Changes to an antibody Fv against a DUF6881 domain-containing protein

Target, a DUF6881 domain-containing protein from Pseudomonadota: MEYIDVEWLHQDSNEPVRLVSELDHRRYEIRKLEFFSGGKVGFASQDRNSPGTELGNAEVPSLTEINESLEFNGISISSQTFEILWAAHAVPAA

Starting Fv, numbered sequentially along each chain: VH: EVQLQQSGAELVKPGASVKLSCKASGYTFTRLIMYWVKQRPGQGPEWIGEIKPIIAYTKFNEKFKSKATLTVDKSSSTAYIQLSSLTSEDSAVYYCSSGPSGPDTGRAFYYWGQGTTLTVSS VL: DVVMTQTPKFLLVSAGDRVTITCKASQSVSNLVAWYQQKPGQSPKLLIYYASTRYTGVPDRFTGSGYGTDFTFTISAVQAEDLAVYFCQQGNSFPLTFGGGTKLEIK

Backbone model:
């Protein structure tokens, strides 16, 4: 498992500004958090999603490739850091 | 020089699934968004959804969320749409389209494939 | 969903005429409007984005204007090759939405 935290640099309130992902060995997302500028956080897993947040059906490129674009700033994070964020934000909605 | 080459026309029966392809060339595949669009005769286009391959970011029109699955294969620079549980309402021309991803793009559809005609007939 | 109401649905004009097509958005879309040309049997082609910016290679007879909810697309002197369906599209809000189209025919 690999864990990444990607800042998405833009001024569009309808797109997330930060994506935090758990990736399998093929670099496919198996859990994801999407953070929006207004404080909304979306989540997605294989079992459940908040509205408007989806797991990608594509291989996530390396952080080196992601960071070549001025649009993004991504880093590796620990599984413990991911689990803290997941526990805080991936709460069931009504 | 940008080209989006789509797969050929499909004639399928109701209830089946179909997978349509869109091969991109002339640009770095991960740097642009790949859109999918449905257009029925005499109607305006409908945005189905998109993938931003550089971060595998996917967004759907809720109308199509259960109908369509969007995937990409970075190694072949090819995008796919799979349409399931087909009905006559799914008969249309399906386009792939790509455009820049960045703060100054306006989410316009810059490059278009030639379209794939899907006919769902009993 | 933002509804883009495009008028007129159909225009029959002579070469050299000025054509005006409008789109009204059901809520503000800022200047995030694009216009497309779709010739018979072809895919759409981008003409204008950001309401008024011509895409590369687009002739200057094609112009766009507007902000918020009211958008206008103009062909200053129609040529025979302009026979097509024209669409507006908003890029401000998801889902992205298109107008119903205007069919332009030349006498």
């Amino acid at each position: 498992m690999e864990y990444i935290d990607v800042e998405w640099l833009h001024q569009d309130s309808n797109e997330p500004v930060r994506l935090v992902s758990e990736l399998d060995h093929r670099r496919y997302e198996i859990r994801k958090l999407e953070f929006f500028s207004g404080g909304k956080v979306g989540f997605a897993s294989q079992d459940r999603n908040s509205p408007g947040t989806e797991l990608g059906n594509a291989e996530v490129p390396s952080l080196t490739e992601i960071n070549e674009s001025l649009e993004f700033n991504g880093i590796s994070i620990s599984s413990q850091t991911f689990e803290i964020l997941w526990a805080a934000h991936a709460v069931p909605a009504a | 020089e940008v080209q989006l080459q789509q797969s050929g026309a499909e004639l399928v029966k109701p209830g089946a699934s179909v997978k349509l392809s869109c091969k991109a060339s002339g640009y770095t595949f991960t740097r642009l968004i790949m859109y999918w669009v449905k257009q029925r005769p005499g109607q305006g286009p409908e945005w189905i959804g998109e993938i931003k391959p550089i971060i595998a970011y996917t967004k759907f029109n809720e109308k199509f969320k259960s109908k369509a699955t969007l995937t990409v294969d970075k190694s072949s620079s090819t995008a796919y749409i799979q349409l399931s549980s087909l009905t006559s309402e799914d008969s249309a021309v399906y386009y792939c389209s790509s455009g820049p991803s960045g703060p100054d793009t306006g989410r316009a559809f810059y490059y278009w494939g030639q379209g794939t005609t899907l006919t769902v007939s009993s | 969903d933002v509804v883009m109401t495009q008028t007129p649905k159909f225009l029959l004009v002579s070469a050299g005429d000025r054509v005006t097509i409008t789109c009204k958005a059901s809520q503000s879309v800022s200047n995030l409007v694009a216009w497309y040309q779709q010739k018979p049997g072809q895919s759409p082609k981008l003409l204008i984005y950001y309401a008024s910016t011509r895409y590369t290679g687009v002739p200057d007879r094609f112009t766009g204007s507007g902000y918020g909810t009211d958008f206008t697309f103009t062909i200053s002197a129609v040529q025979a090759e302009d026979l097509a369906v024209y669409f507006c599209q908003q890029g401000n809000s998801f889902p992205l939405t298109f107008g119903g189209g205007t069919k332009l025919e030349i006498k």

All structures and binding effects described here were computed, and none was measured in a laboratory.

Step 1 combined heavy Y57F with light S93T. Heavy Y57, in CDR-H2, lay against target W8, E15 and P16 and hydrogen-bonded to E15, while light S93, in CDR-L3, only grazed target N14. The pair was predicted to impair binding and was dropped. Heavy F57 met target W8, P16 and L19 but had no hydroxyl to offer E15, and light T93 made no lasting contact. The lost hydrogen bond was a plausible cause, though neither change was tested alone.

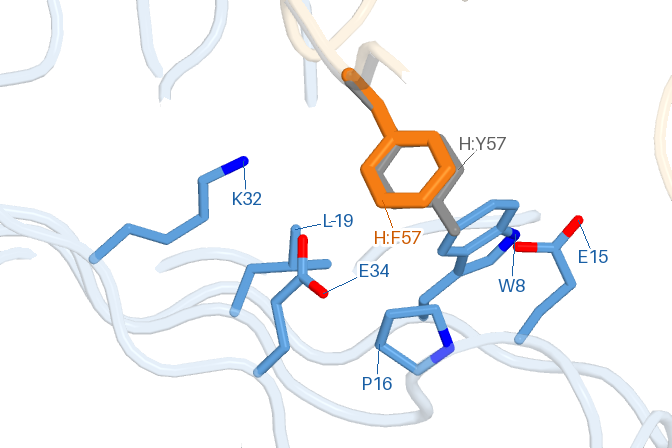
Heavy Y57F near target W8, E15, P16 and L19, with the old side chain gray, the new one orange and target residues blue. These views use one predicted model apiece and draw its polar contacts as dashes; the text counts only contacts that most of the models share.

Step 2 was heavy T105S, at a CDR-H3 position with no regular contact with the target. It was predicted to be harmless, with no real gain, so the baseline stayed. The serine also stood clear of the target, which probably explained why removing a methyl group mattered so little.

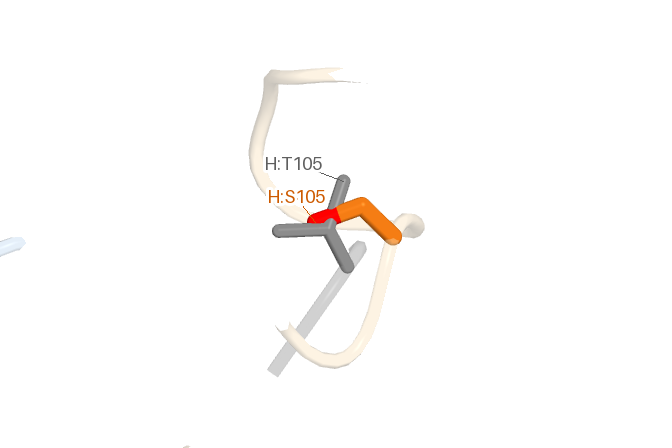
Heavy T105S, with no target residue close enough to draw.

Step 3 tried heavy I55V/S101K. Heavy I55, in CDR-H2, nestled among the hydrophobic target residues W8, L19, I66 and F72, and heavy S101, in CDR-H3, hydrogen-bonded to target E71. Together the changes were predicted to diminish binding and were discarded. The shorter valine retained only target L19 and F72. The lysine formed a salt bridge with target E15 instead of bonding to E71, while heavy Y57 and light F94 lost their hold on E15. The new charge pair may have displaced existing contacts more than it added to them.

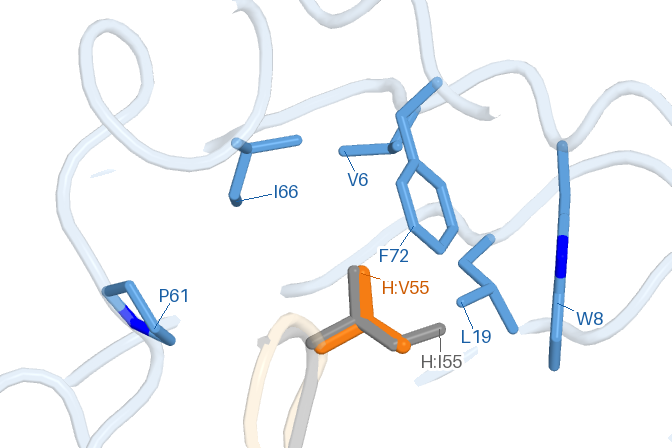
Heavy I55V beside target W8, L19, I66 and F72.

Step 4 made the single change heavy S101Q, again replacing the serine that bonded to target E71. This was predicted to be harmful and was not kept. The glutamine leaned on target W8 without bonding to E71, and heavy I54 came away from target E65. Since both lysine and glutamine had given up the E71 bond, a short side chain seemed to fit here better.

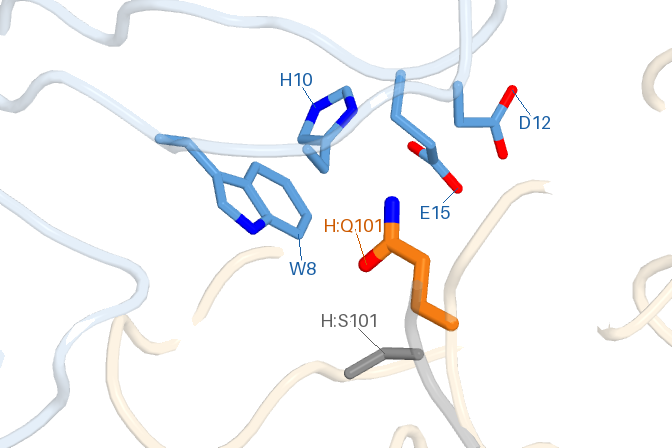
Heavy S101Q with target W8, H10, D12 and E15, the old binder overlaid on the new pose.

Step 5 paired two CDR-H2 changes, heavy I54L/Y57I. Heavy I54 rested against target E65, I66 and F72, and heavy Y57 supplied its ring and its hydrogen bond to target E15. Binding was predicted to be severely impaired, and the baseline was retained. The complex could not be modelled reliably, so no new contacts could be read. Losing both ring and hydroxyl at heavy position 57 was a possible cause, but the two changes could not be separated.

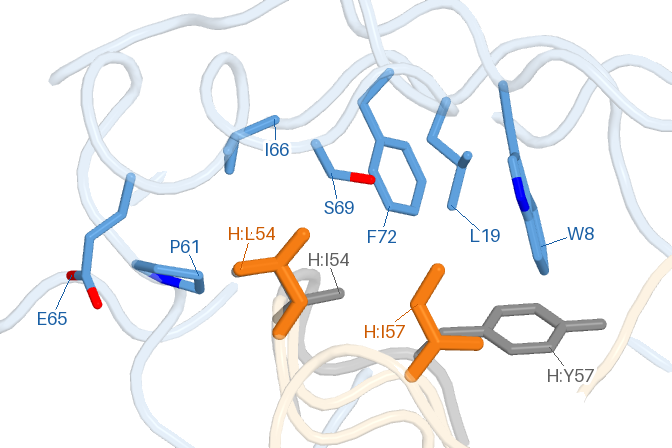
Heavy I54L/Y57I with target W8, L19, E65, I66 and F72.

Step 6 introduced heavy P53N in CDR-H2, where the proline only skimmed target E59 and P61. The change was predicted to improve binding and entered the baseline. The asparagine itself merely brushed target P61. Elsewhere, heavy R31 gained a salt bridge to target E68, while heavy K52, I55 and Y57 lost packing against target F72, L19 and E15, respectively. These contacts did not clearly explain the gain; removing the rigid proline may have let the loop settle differently.

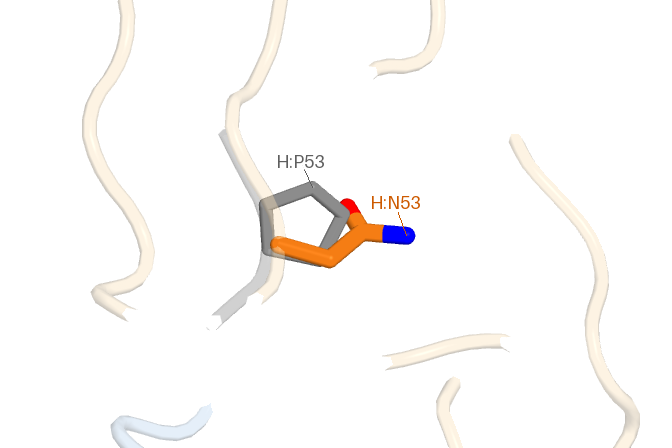
Heavy P53N, with no target residue within drawing range.

Step 7 tested heavy I55V alone. In the new baseline, the isoleucine touched target W8, I66 and F72. The predicted effect on binding was neutral, and the change was not adopted. Valine traded target W8 for L19 and kept I66 and F72, so this patch apparently accepted a smaller branched side chain. That pointed toward heavy S101K as the cost in step 3, although the baseline had since changed.

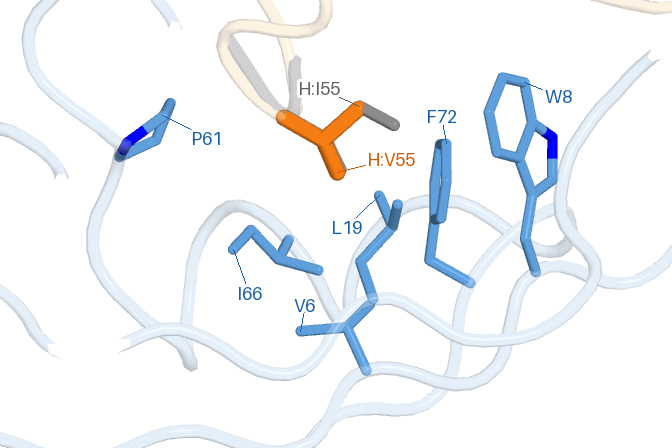
Heavy I55V among target W8, L19, I66 and F72.

Step 8 was heavy R31L, replacing the CDR-H1 arginine that formed a salt bridge with target E68. It was predicted to be harmless but no better, so the arginine stayed. Leucine made no persistent contact, and heavy T71 lost touch with target N57. The salt bridge thus appeared dispensable, and was unlikely to account for the gain in step 6.

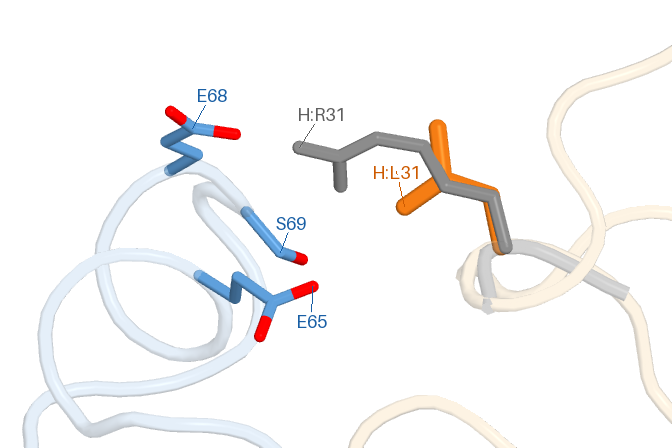
Heavy R31L near target E65, E68 and S69.

Step 9 brought in heavy K52R/Y57K, both in CDR-H2. Heavy K52 lay against target W8 and paired with E71. Heavy Y57 now touched target W8, P16 and L19 and still hydrogen-bonded to E15. This combination was predicted to boost binding and became the baseline. Heavy R52 kept target W8 but made its salt bridge with E15. Heavy K57 stayed against target W8 and P16 and reached E34 for a salt bridge, despite the like charge of target K32 nearby. Heavy I55 also regained target L19. Long basic side chains can pack with their carbon stems while their tips meet carboxylates, which probably suited this acidic surface, though the credit belonged to the pair.

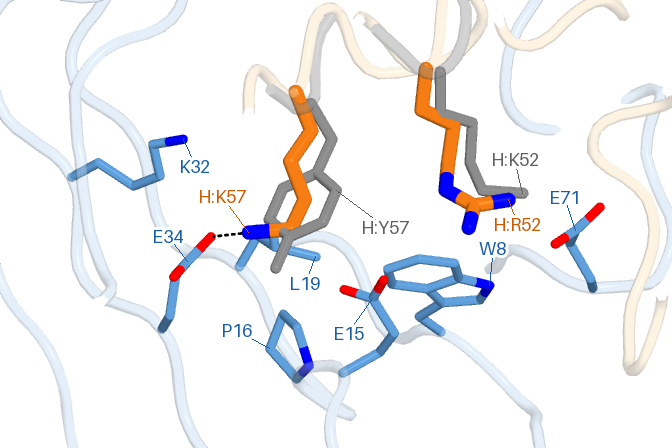
Heavy K52R/Y57K with target W8, E15, P16, K32, E34 and E71.

Step 10 tried heavy I54Y/A56G. Heavy I54 sat against target E65, I66 and F72, and heavy A56, also in CDR-H2, against target A58 and V60. The pair was predicted to be very harmful and was rejected. Tyrosine held only target F72, and glycine made just glancing contacts. Heavy T58 picked up target G56, but heavy T30 lost target E65 and heavy I55 lost target L19. A bulky ring and a missing methyl group may together have spoiled a close hydrophobic fit.

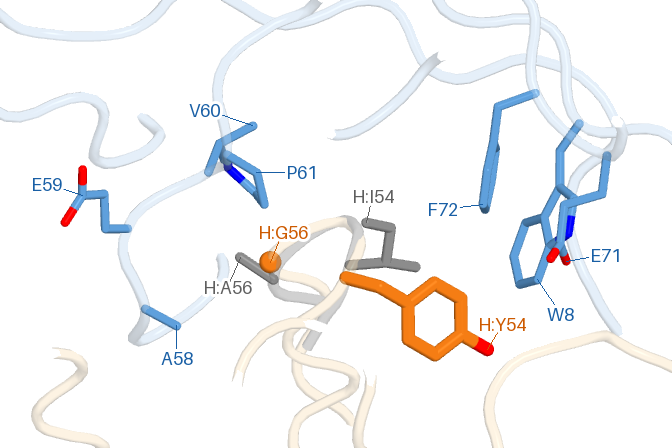
Heavy I54Y/A56G with target W8, A58, V60, P61 and F72.

Step 11 made heavy K57H, exchanging the lysine that touched target W8 and P16 and paired with E34. Binding was predicted to diminish, so the lysine remained. Histidine kept target P16 but lost W8, and offered E34 a hydrogen bond in place of the salt bridge. Added packing by heavy I55 on target I66 and heavy K65 on target E54 did not compensate. Histidine is shorter and mostly uncharged at neutral pH, suggesting that the lysine's reach and charge both counted.

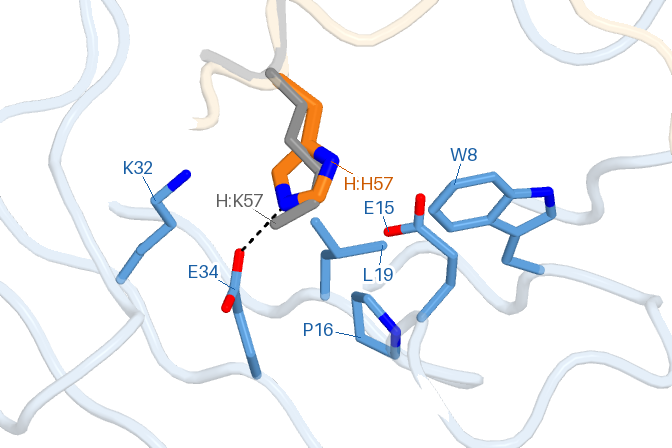
Heavy K57H beside target W8, P16, K32 and E34.

Step 12 combined heavy R31M/I54L. In this baseline heavy R31 only brushed target E68 and S69, while heavy I54 contacted target E65, I66 and F72. The changes were predicted to leave binding about the same and were not carried forward. Methionine stayed at the fringe, and leucine kept target I66 and F72. Heavy S101 and the backbone of heavy G102 gained hydrogen bonds to target E71, perhaps offsetting the loss of target E65 by heavy T30 and of the salt bridge from heavy R52 to target E15. With leucine tolerated here, heavy Y57I became the likelier culprit in step 5.

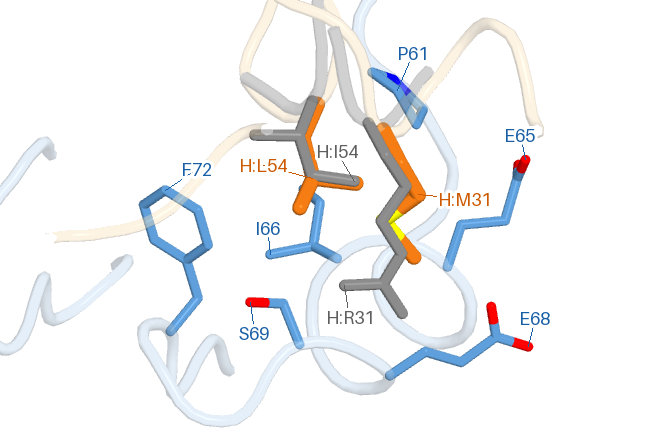
Heavy R31M/I54L near target E65, I66, E68 and F72.

Step 13 was heavy T30F/I54N. Heavy T30, in CDR-H1, touched and hydrogen-bonded to target E65, and heavy I54 lay against target E65, I66 and F72. This pair was predicted to impair binding and was set aside. Phenylalanine met target P61 and E65 without the hydrogen bond, and asparagine retained only F72. Heavy I55 gained target I66, while heavy K59 swapped a salt bridge with target E15 for a bond to the backbone of target G52. A polar amide was probably a poor match for the hydrophobic patch, though either change could have contributed.

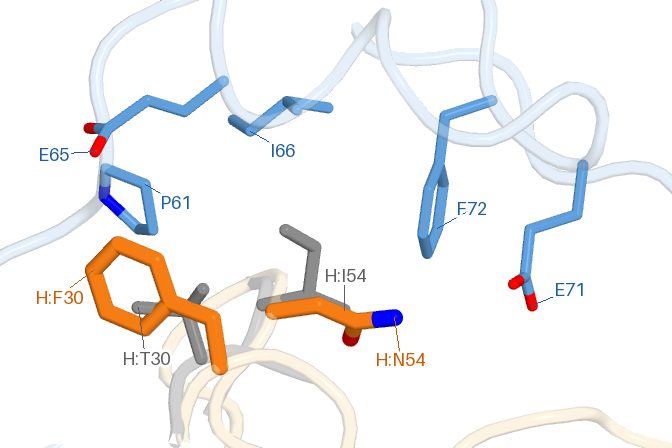
Heavy T30F/I54N with target P61, E65, I66 and F72.

Step 14 tested heavy I55M, where the isoleucine now rested among target W8, L19 and F72. It was predicted to be harmful, and the baseline stood. Methionine kept target L19 and F72 and reached V6, but lost W8. Valine had also lost W8 without penalty, so that alone was not the explanation. The site more likely preferred a compact, branched side chain to a long, flexible one.

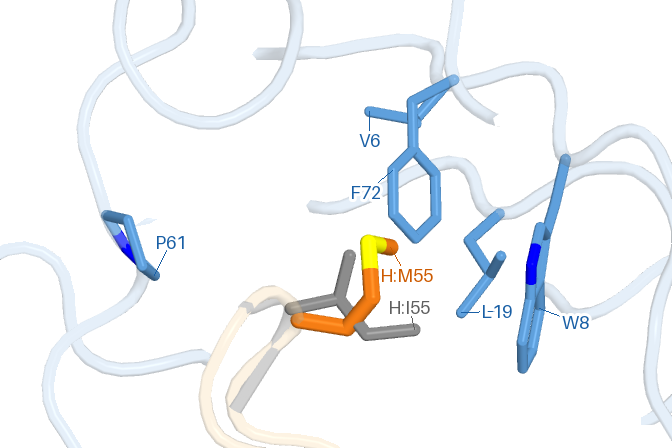
Heavy I55M among target V6, W8, L19 and F72.

Step 15 tried heavy N53D/R107Y. Heavy N53 only grazed target P61, whereas heavy R107, in CDR-H3, formed salt bridges with target D12 and E15. The combination was predicted to diminish binding and was dropped. Aspartate remained peripheral, and tyrosine reached the same acids through hydrogen bonds alone. Heavy P103 settled against target W8, H10 and D12, while heavy T30 lost its packing against target E65. Removing a positive charge and adding a negative one probably both worked against binding to so acidic a target.

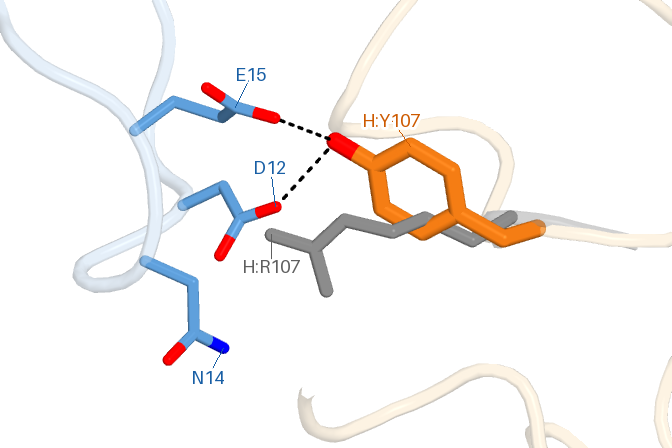
Heavy R107Y near target D12, N14 and E15.

Step 16 introduced heavy T58Q/G102S. Heavy T58, in CDR-H2, made only faint contact with target E54, G56 and N57, as did heavy G102, in CDR-H3, with target E71. The pair was predicted to be helpful and was taken into the baseline. Glutamine hydrogen-bonded to the backbone of target L55 and lay against G56, while serine still only brushed E71. Heavy P103 gained target W8, H10 and D12, and heavy L70 lost a backbone bond to target N57. The glutamine's longer reach and a serine-steadied CDR-H3 were both plausible contributors, but neither change was isolated.

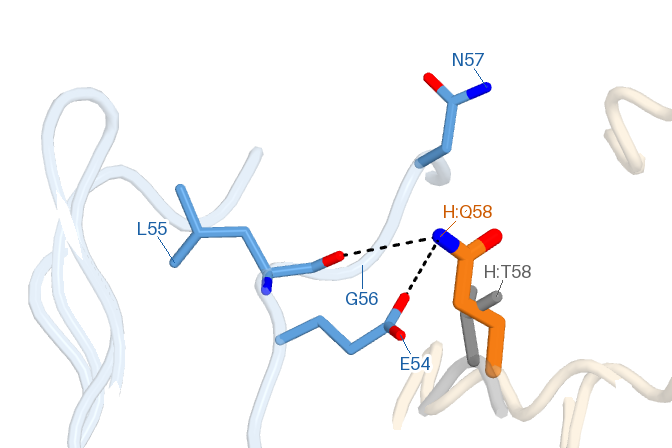
Heavy T58Q beside target E54, L55, G56 and N57.

Step 17 made heavy P103Y/R107L in CDR-H3. Heavy P103 fitted against target W8, H10, D12 and E15, and heavy R107 paired with target D12 and E15. The changes were predicted to impair binding and were not kept. Neither new residue held on to the target. Heavy R52 lost its salt bridge to target E15, and heavy T30 shifted from target E65 to P61. The loop seemed to have lost its anchorage, consistent with step 15, which had also removed the arginine.

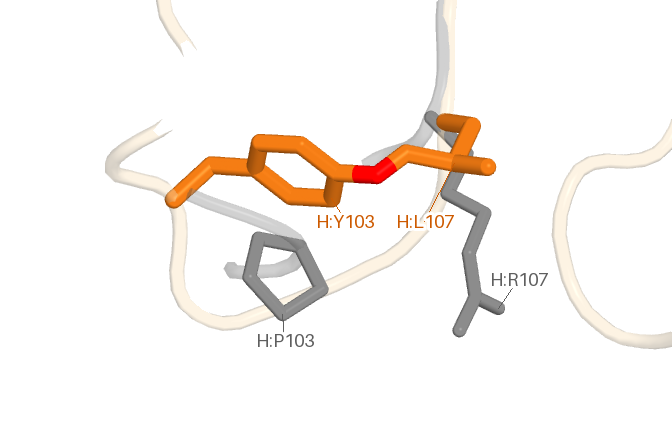
Heavy P103Y/R107L, with the old binder overlaid on the new pose and no target residue near enough to draw.

The best design was the baseline from step 16, carrying heavy K52R/P53N/Y57K/T58Q/G102S and an unchanged light chain. Its interface was modelled with confidence, and it was predicted to bind far better than the starting Fv.

Final Fv: VH: EVQLQQSGAELVKPGASVKLSCKASGYTFTRLIMYWVKQRPGQGPEWIGEIRNIIAKQKFNEKFKSKATLTVDKSSSTAYIQLSSLTSEDSAVYYCSSGPSSPDTGRAFYYWGQGTTLTVSS VL: DVVMTQTPKFLLVSAGDRVTITCKASQSVSNLVAWYQQKPGQSPKLLIYYASTRYTGVPDRFTGSGYGTDFTFTISAVQAEDLAVYFCQQGNSFPLTFGGGTKLEIK

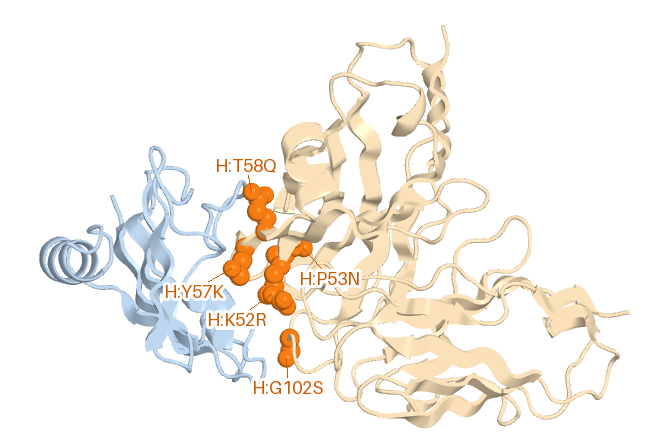
The whole final complex, with the target pale blue, the binder pale orange and side chains that differ from the start as orange spheres.

The predictions favored an interface carried by CDR-H2 and CDR-H3, with a compact hydrophobic center. Heavy positions 54 and 55 suited branched aliphatic side chains against target W8, L19, I66 and F72; isoleucine was retained at both, with leucine tolerated at 54 and valine at 55. Heavy A56 fitted against target A58 and V60, and heavy P103 against target W8, H10 and D12.

Around that center, the predictions favored long basic side chains facing the target's acids: heavy R52 and K59 at target E15, heavy K57 at target E34, and heavy R107 at target D12 and E15. In the framework, heavy K65 and K74 paired with target E54 and E65, though neither was varied. Neutral polar residues served at heavy T30, bonded to target E65, and heavy Q58, bonded to the backbone of target L55. Asparagine was preferred to proline at heavy 53, while heavy 31 and 105 accepted the replacements tried.

The predictions argued against methionine at heavy 55, histidine in place of heavy K57, and longer side chains at heavy 101. On the weaker evidence of paired changes, they also disfavored tyrosine or asparagine at heavy 54, glycine at heavy 56, purely hydrophobic residues at heavy 57, and giving up heavy P103 or R107.